Interviewer: What is the target?

Designer: A protein from Gammaproteobacteria that contains a polymerase beta nucleotidyltransferase domain. The site is a largely helical stretch of its surface, mixing leucines with charged side chains, plus neighbouring loops and a bit of strand.

Interviewer: The target sequence is: MRVSGKNTPADARLKRACQLAQADEGIAILWLYGSRARGDARPDSDYDFAVAFNDFLTSDPLEARLRPELLALEWQNALALPEGALSVIDINRVPIPLAWNVIQEGSLLFCRDERRLIQEEQRIWSRMELDILPALRQRAGGRRS

And the starting design, a 73-residue minibinder, is: NEEDEEYKDDLGSAIKLIIRFLLKNGALDAESIIDRLERRLDSEDDFEDEEEKKELKEVFKRVRKLLKELKRR

Folding the sequences together gives this model.
Amino acid sequence: MRVSGKNTPADARLKRACQLAQADEGIAILWLYGSRARGDARPDSDYDFAVAFNDFLTSDPLEARLRPELLALEWQNALALPEGALSVIDINRVPIPLAWNVIQEGSLLFCRDERRLIQEEQRIWSRMELDILPALRQRAGGRRS
Amino acid sequence: NEEDEEYKDDLGSAIKLIIRFLLKNGALDAESIIDRLERRLDSEDDFEDEEEKKELKEVFKRVRKLLKELKRR
């Protein structure tokens, strides 16, 4: 293949990430977020991925907590990235403000199940509304830490 | 009792997950991987804490023990 060197390394890595997600039956949805999704990334910026996994693992909390970190280590190697250059979050286990940033700023890279995508967006919007009400009160001086 | 059984099943699932990951990536430095996992999980974004951290430490301890047994061959 003679096309090496014409594409940016970031484009190749994002394409490879989509392929990794397609090959992993446990992944329902993959987003890119952070500076690379906003379009203001530098060449050495982190790759910030968010994942919706098919299995919520509600009965296996240790496994659920480990799973995104193991994925990050695997993809870091597969993409030839240095330690710390790639993160993976589980969209169902992070604070709502972060999940909100993913669906607002992020790029949808892979979706196996569109019904699950709608469910995640509805869930995040609903929970953000609960937080938005306190923020509205904070503008009126109602919310304190 | 049933709480102990559930707890052990949860630990076992986590251990199996890590072992499968390490075997799949067998050219990697397993101890470095475990150290990196511990660093990532020491993140202070998590509300859950002392009990879960103790359980994860036990998972890592058992995984390291199993890795030593695999290497002694």

How should we read the results?

Designer: Every structure and effect here is a model's prediction, plausible but not verified by measurement. Each variant is compared with the parent, the best design up to that point.

Interviewer: Does R40Y, in the binder's second helix, weaken binding?

Designer: Yes, binding is predicted to be far weaker. Arg40 forms a salt bridge with target Glu69 and a hydrogen bond to the backbone of target Leu86. With tyrosine, the model cannot place the binder reliably, probably because a rigid, neutral ring cannot replace arginine's charge and reach. Arg40 stays.

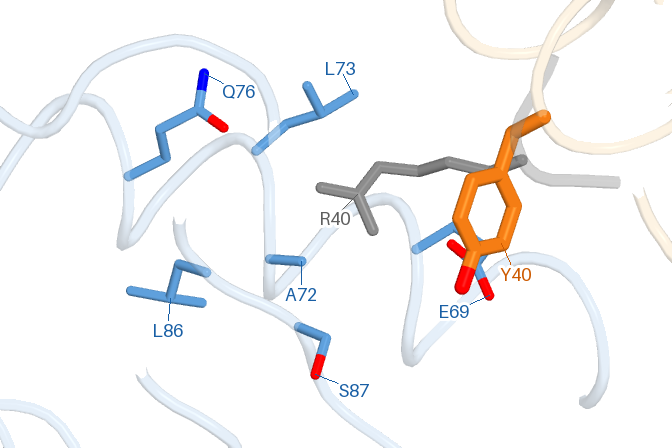
R40Y near target Glu69 and Leu86, with the old side chain gray, the new one orange and target residues blue. In every panel, a dashed line is a polar contact in that particular model; a bond that most other predictions lack is treated as absent in the text.

Interviewer: Is R36Q, in the same helix, an upgrade?

Designer: Yes, a predicted upgrade. Arg36 lies against target Leu73 and Glu83, making a salt bridge with the latter. Glutamine still touches both but trades the bridge for a hydrogen bond to target Gln76. An exposed salt bridge can be worth little, so the shorter amide may simply fit better. This becomes the parent.

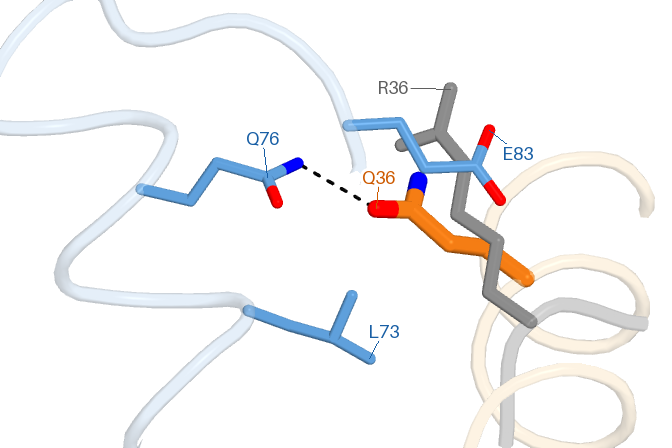
R36Q with target Leu73, Gln76 and Glu83.

Interviewer: What does D10L, in the loop before the first helix, do to the strength of the complex?

Designer: Nothing notable, in the model. Binder Asp10 sits near the like charge of target Asp60. Leucine removes that pairing and touches target Pro61, but the repulsion apparently costs little. The parent is unchanged.

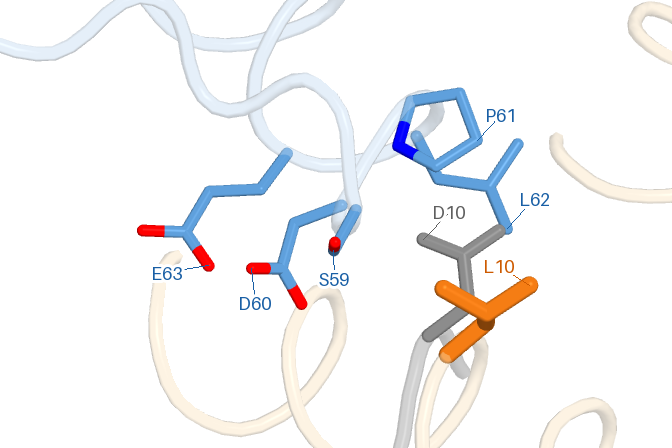
D10L beside target Asp60, Pro61 and Leu62.

Interviewer: Does D9R, next door, make for a weaker binder?

Designer: No, a stronger one, by prediction. Neither residue holds a steady contact with the target, so direct contacts don't explain it. Elsewhere, binder Leu28, Leu56 and Phe60 pick up contacts with target Asn77, Arg65 and Leu66, respectively. The charge reversal might also suit this rather acidic site. Arg9 is carried forward.

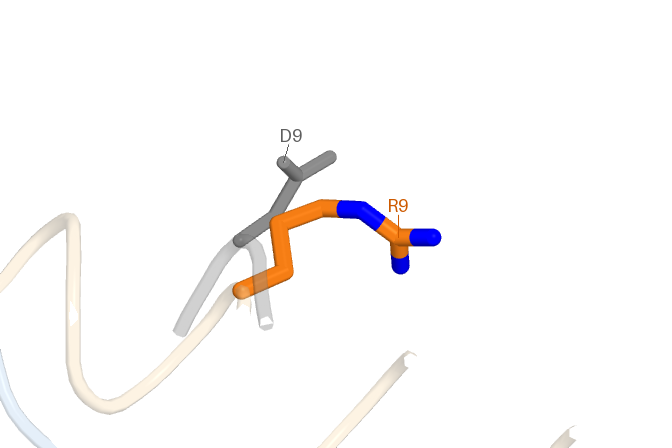
D9R, with no target residue close enough to be drawn.

Interviewer: Is L41Q, in the second helix, an improvement?

Designer: No, a predicted downgrade. Leu41 rests against target Arg65, and glutamine hydrogen-bonds to it instead, while binder Asp10 loses touch with target Pro61 and Leu62. The new bond may not repay the cost of putting a polar group in a nonpolar spot. The parent keeps leucine.

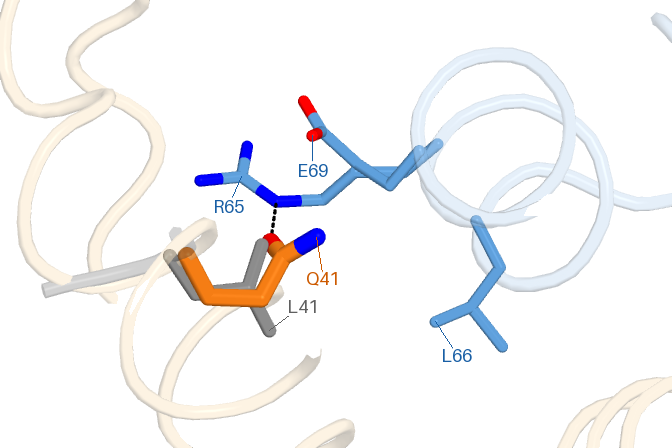
L41Q with target Arg65, Leu66 and Glu69.

Interviewer: How does L11Q, in the first helix, affect the complex?

Designer: Its computed strength hardly moves. Leucine and glutamine both merely graze target Leu62, so there is probably little to gain or lose. The mutation is not kept.

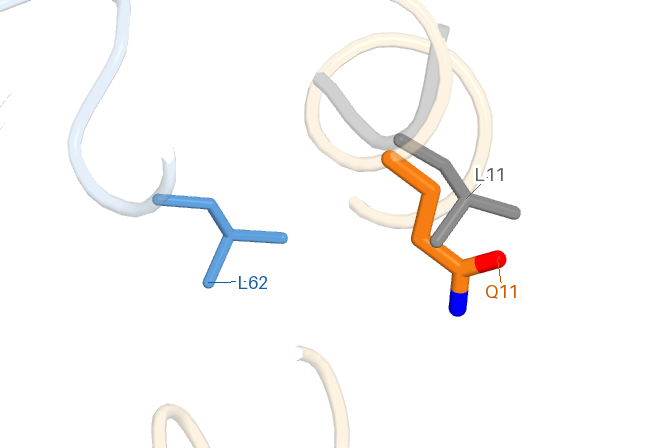
L11Q near target Leu62.

Interviewer: Does Q36R, restoring the original residue, weaken binding?

Designer: Yes, the prediction is weaker. Arginine regains the salt bridge with target Glu83, but gives up glutamine's hydrogen bond to target Gln76 and its contact with Leu73. Glutamine is thus favored over arginine in this background too, and it stays.

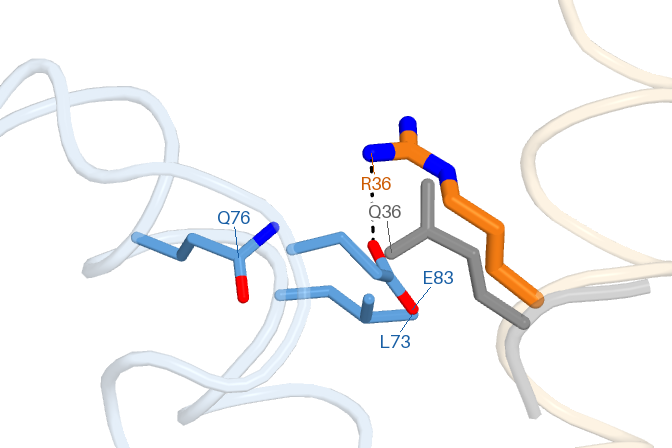
Q36R with target Leu73, Gln76 and Glu83.

Interviewer: Is L17Q/L28M/L41V/E44R an upgrade?

Designer: Yes, the model rates it an upgrade. In the first helix, Gln17 keeps leucine's contacts with target Glu63 and Leu70 and adds a hydrogen bond to the Glu63 backbone. Met28, in a loop, touches target Asn77 as leucine does. Val41 stays nonpolar but leaves target Arg65 and just brushes Leu66.

In the following loop, Glu44 only skims target Arg65, whereas Arg44 forms a salt bridge with target Glu69, despite sitting near Arg65's positive charge. Binder Arg9 also settles against target Pro61 and Leu62, in place of Asp10. The new polar bonds could explain the gain, but no mutation can be credited alone. All four enter the parent.

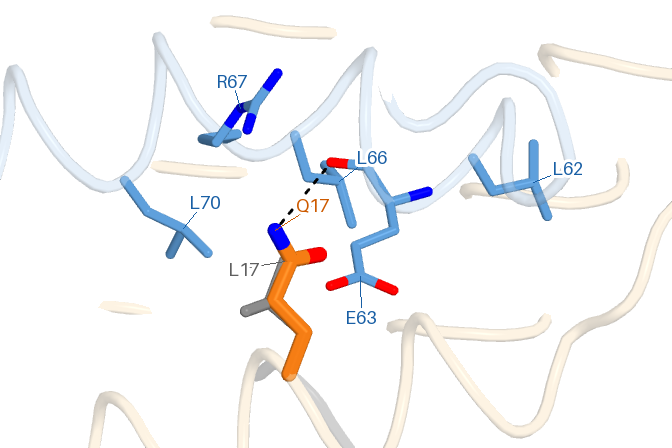
L17Q with target Glu63, Leu66 and Leu70.

Interviewer: What does Q36N/R39S/R40Q/E52V do to the strength of the complex?

Designer: It is predicted to weaken it greatly, and no trustworthy binding arrangement emerges. In the parent's second helix, Gln36 bonds to target Gln76, Arg39 pairs with target Glu83, and Arg40 engages target Glu69, Gln76 and Leu86. Glu52, in the third helix, pairs with target Arg65. Shortening or neutralizing these together probably dismantles the polar network. Losing Arg40 is a suspect, but the blame can't be divided. The parent stands.

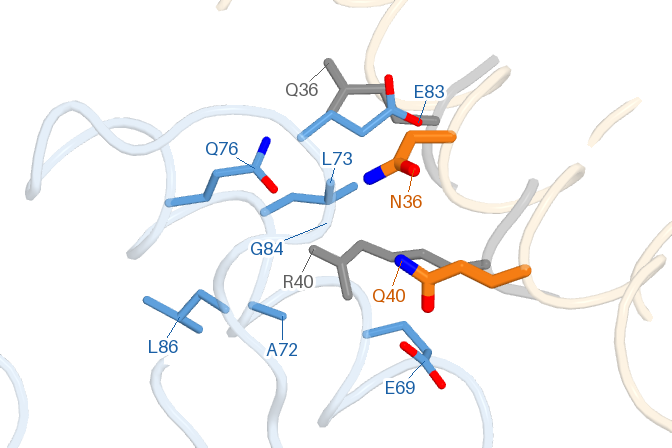
R40Q and Q36N, laid onto the parent's pose, near target Glu69, Gln76, Glu83 and Leu86.

Interviewer: Does Q17K/F21M/I33S/R40H give a weaker binder?

Designer: Yes, a far weaker one by prediction, with no dependable placement on the target. The parent's Gln17 bonds to the backbone of target Glu63, Phe21 covers target Leu70 and Glu74, and Ile33, in the second helix, meets target Leu73. Serine offers little nonpolar surface, and histidine is shorter than arginine and mostly neutral. Replacing Arg40 may again be responsible, though any of the four could contribute. None is kept.

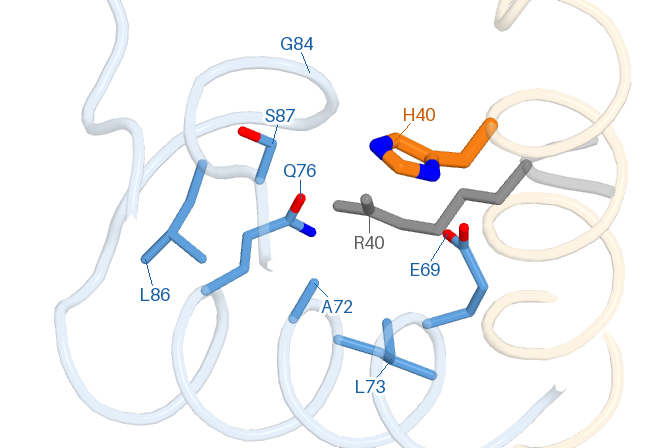
R40H near target Glu69, Gln76 and Leu86.

Interviewer: Is F21V, in the first helix, a step up?

Designer: No, a large predicted step down. Valine still reaches target Leu70 and Glu74, but presumably covers them much less fully than the aromatic ring, and it is a poorer helix former. Binder Gln17 also loses its bond to the backbone of target Glu63. Phe21 remains.

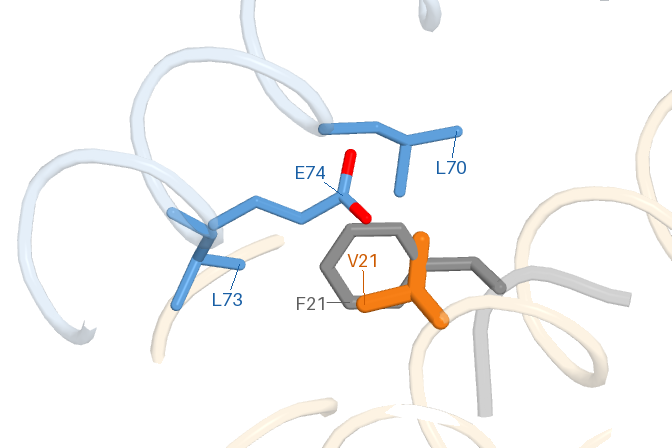
F21V with target Leu70, Leu73 and Glu74.

Interviewer: What does E52Q do to binding strength?

Designer: Nothing notable is predicted. Binder Glu52 forms a salt bridge with target Arg65, and glutamine simply lies against that arginine. The bridge seems dispensable, but with no gain the parent keeps it.

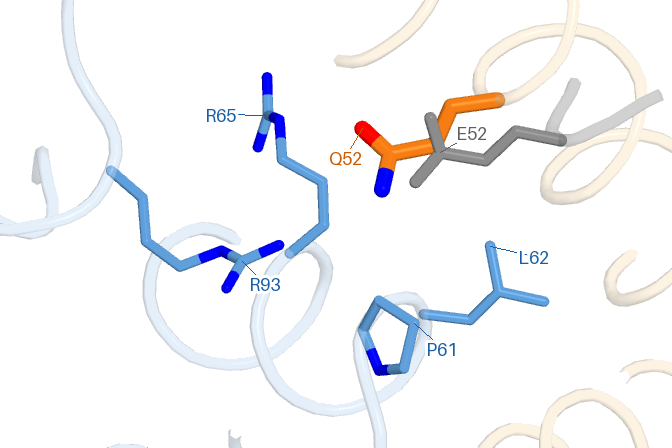
E52Q near target Leu62 and Arg65.

Interviewer: Does E55M, in the third helix, weaken binding?

Designer: No, predicted binding is about the same. Glutamate and methionine both rest on target Leu62, so a greasier side chain appears to add little there. Glu55 stays.

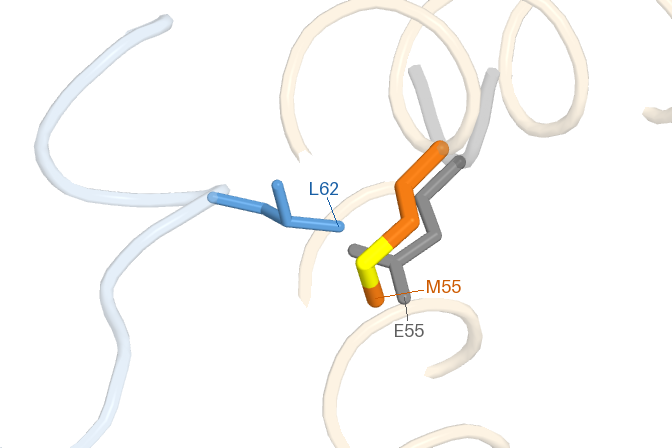
E55M beside target Leu62.

Interviewer: Is D10L an upgrade on the current parent?

Designer: No, more of a sidegrade in the model. Leucine removes the like charge near target Asp60 and contacts target Pro61 and Leu62. Binder Arg9 leaves those residues and forms a salt bridge with Asp60. The loop seems to have alternative arrangements of similar worth, and Asp10 is retained.

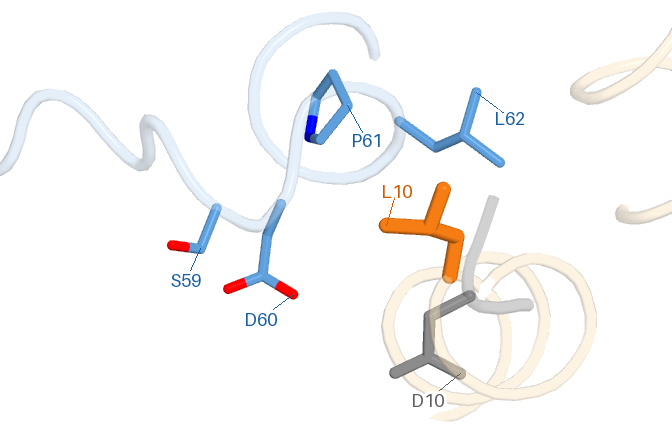
D10L with target Asp60, Pro61 and Leu62.

Interviewer: What does E55S do to the strength of the complex?

Designer: Very little, by prediction. Even the small serine touches target Leu62, as glutamate does. Together with the methionine result, that suggests neither size nor charge matters much at binder position 55. The parent is unchanged.

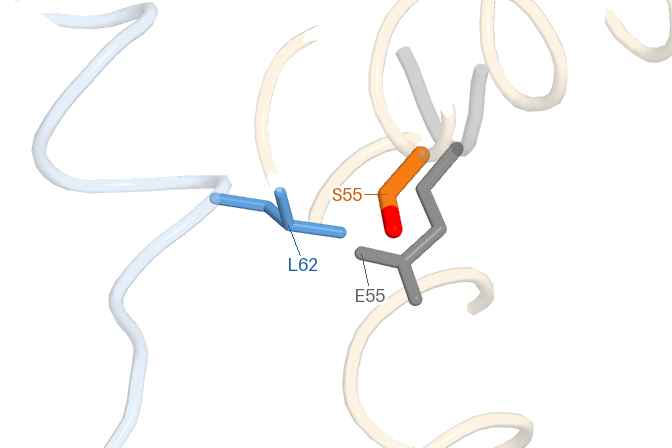
E55S beside target Leu62.

Interviewer: Does R39N, in the second helix, make binding weaker?

Designer: No, it is expected to stay about level. Arginine's salt bridge with target Glu83 becomes a hydrogen bond from asparagine, which appears to serve about as well. Arg39 is kept.

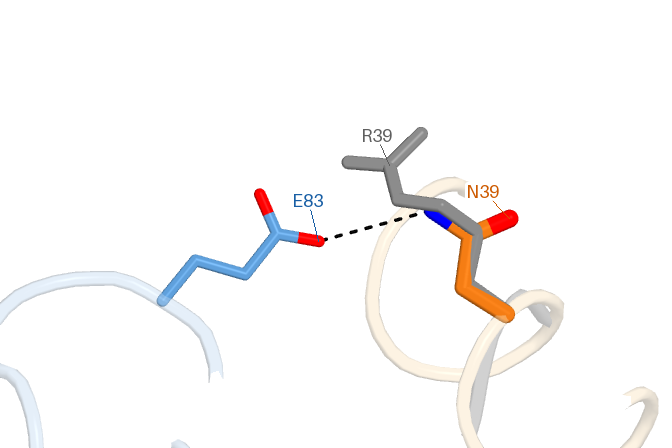
R39N with target Glu83.

Interviewer: Which design comes out best overall?

Designer: The one carrying D9R/L17Q/L28M/R36Q/L41V/E44R. It is predicted to bind far better than the start, with a confidently modelled interface.

Its sequence is: NEEDEEYKRDLGSAIKQIIRFLLKNGAMDAESIIDQLERRVDSRDDFEDEEEKKELKEVFKRVRKLLKELKRR

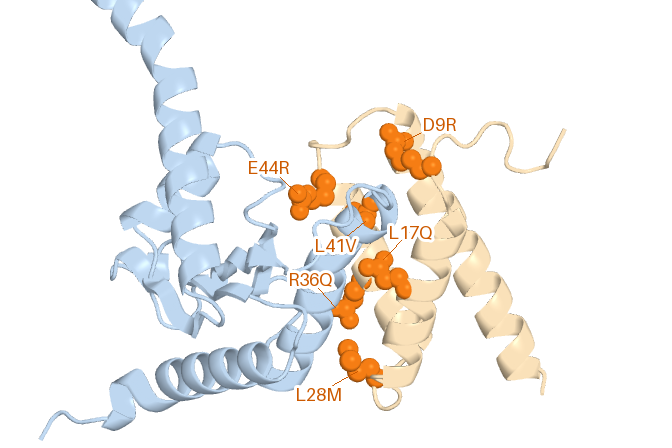
The final complex, with the target pale blue, the binder pale orange and side chains that differ from the start as orange spheres.

Interviewer: So what does this target want from a binder?

Designer: The predictions favor nonpolar cover over the target's Leu62, Leu66, Leu70 and Leu73. Binder Ala14, Ile18, Phe21, Ile33, Leu37, Leu56 and Phe60 supply it. Of those, only Phe21 is varied alone, and its large ring is strongly preferred to valine.

Beside that patch, they favor arginine at binder position 40, reaching target Glu69, Gln76 and the Leu86 backbone. Every variant that replaces it fares far worse, although only tyrosine isolates the effect. Position 36 prefers glutamine, bonded to target Gln76, and position 9 prefers arginine to aspartate, for unclear reasons. Gln17, Met28, Val41 and Arg44 are supported only as a set.

Binder positions 10, 11, 39, 52 and 55 tolerate the single mutations tried, so neither every salt bridge nor every like-charge pair seems to matter. What the predictions argue against is replacing Arg40, shrinking Phe21, returning to arginine at 36 or putting glutamine at 41.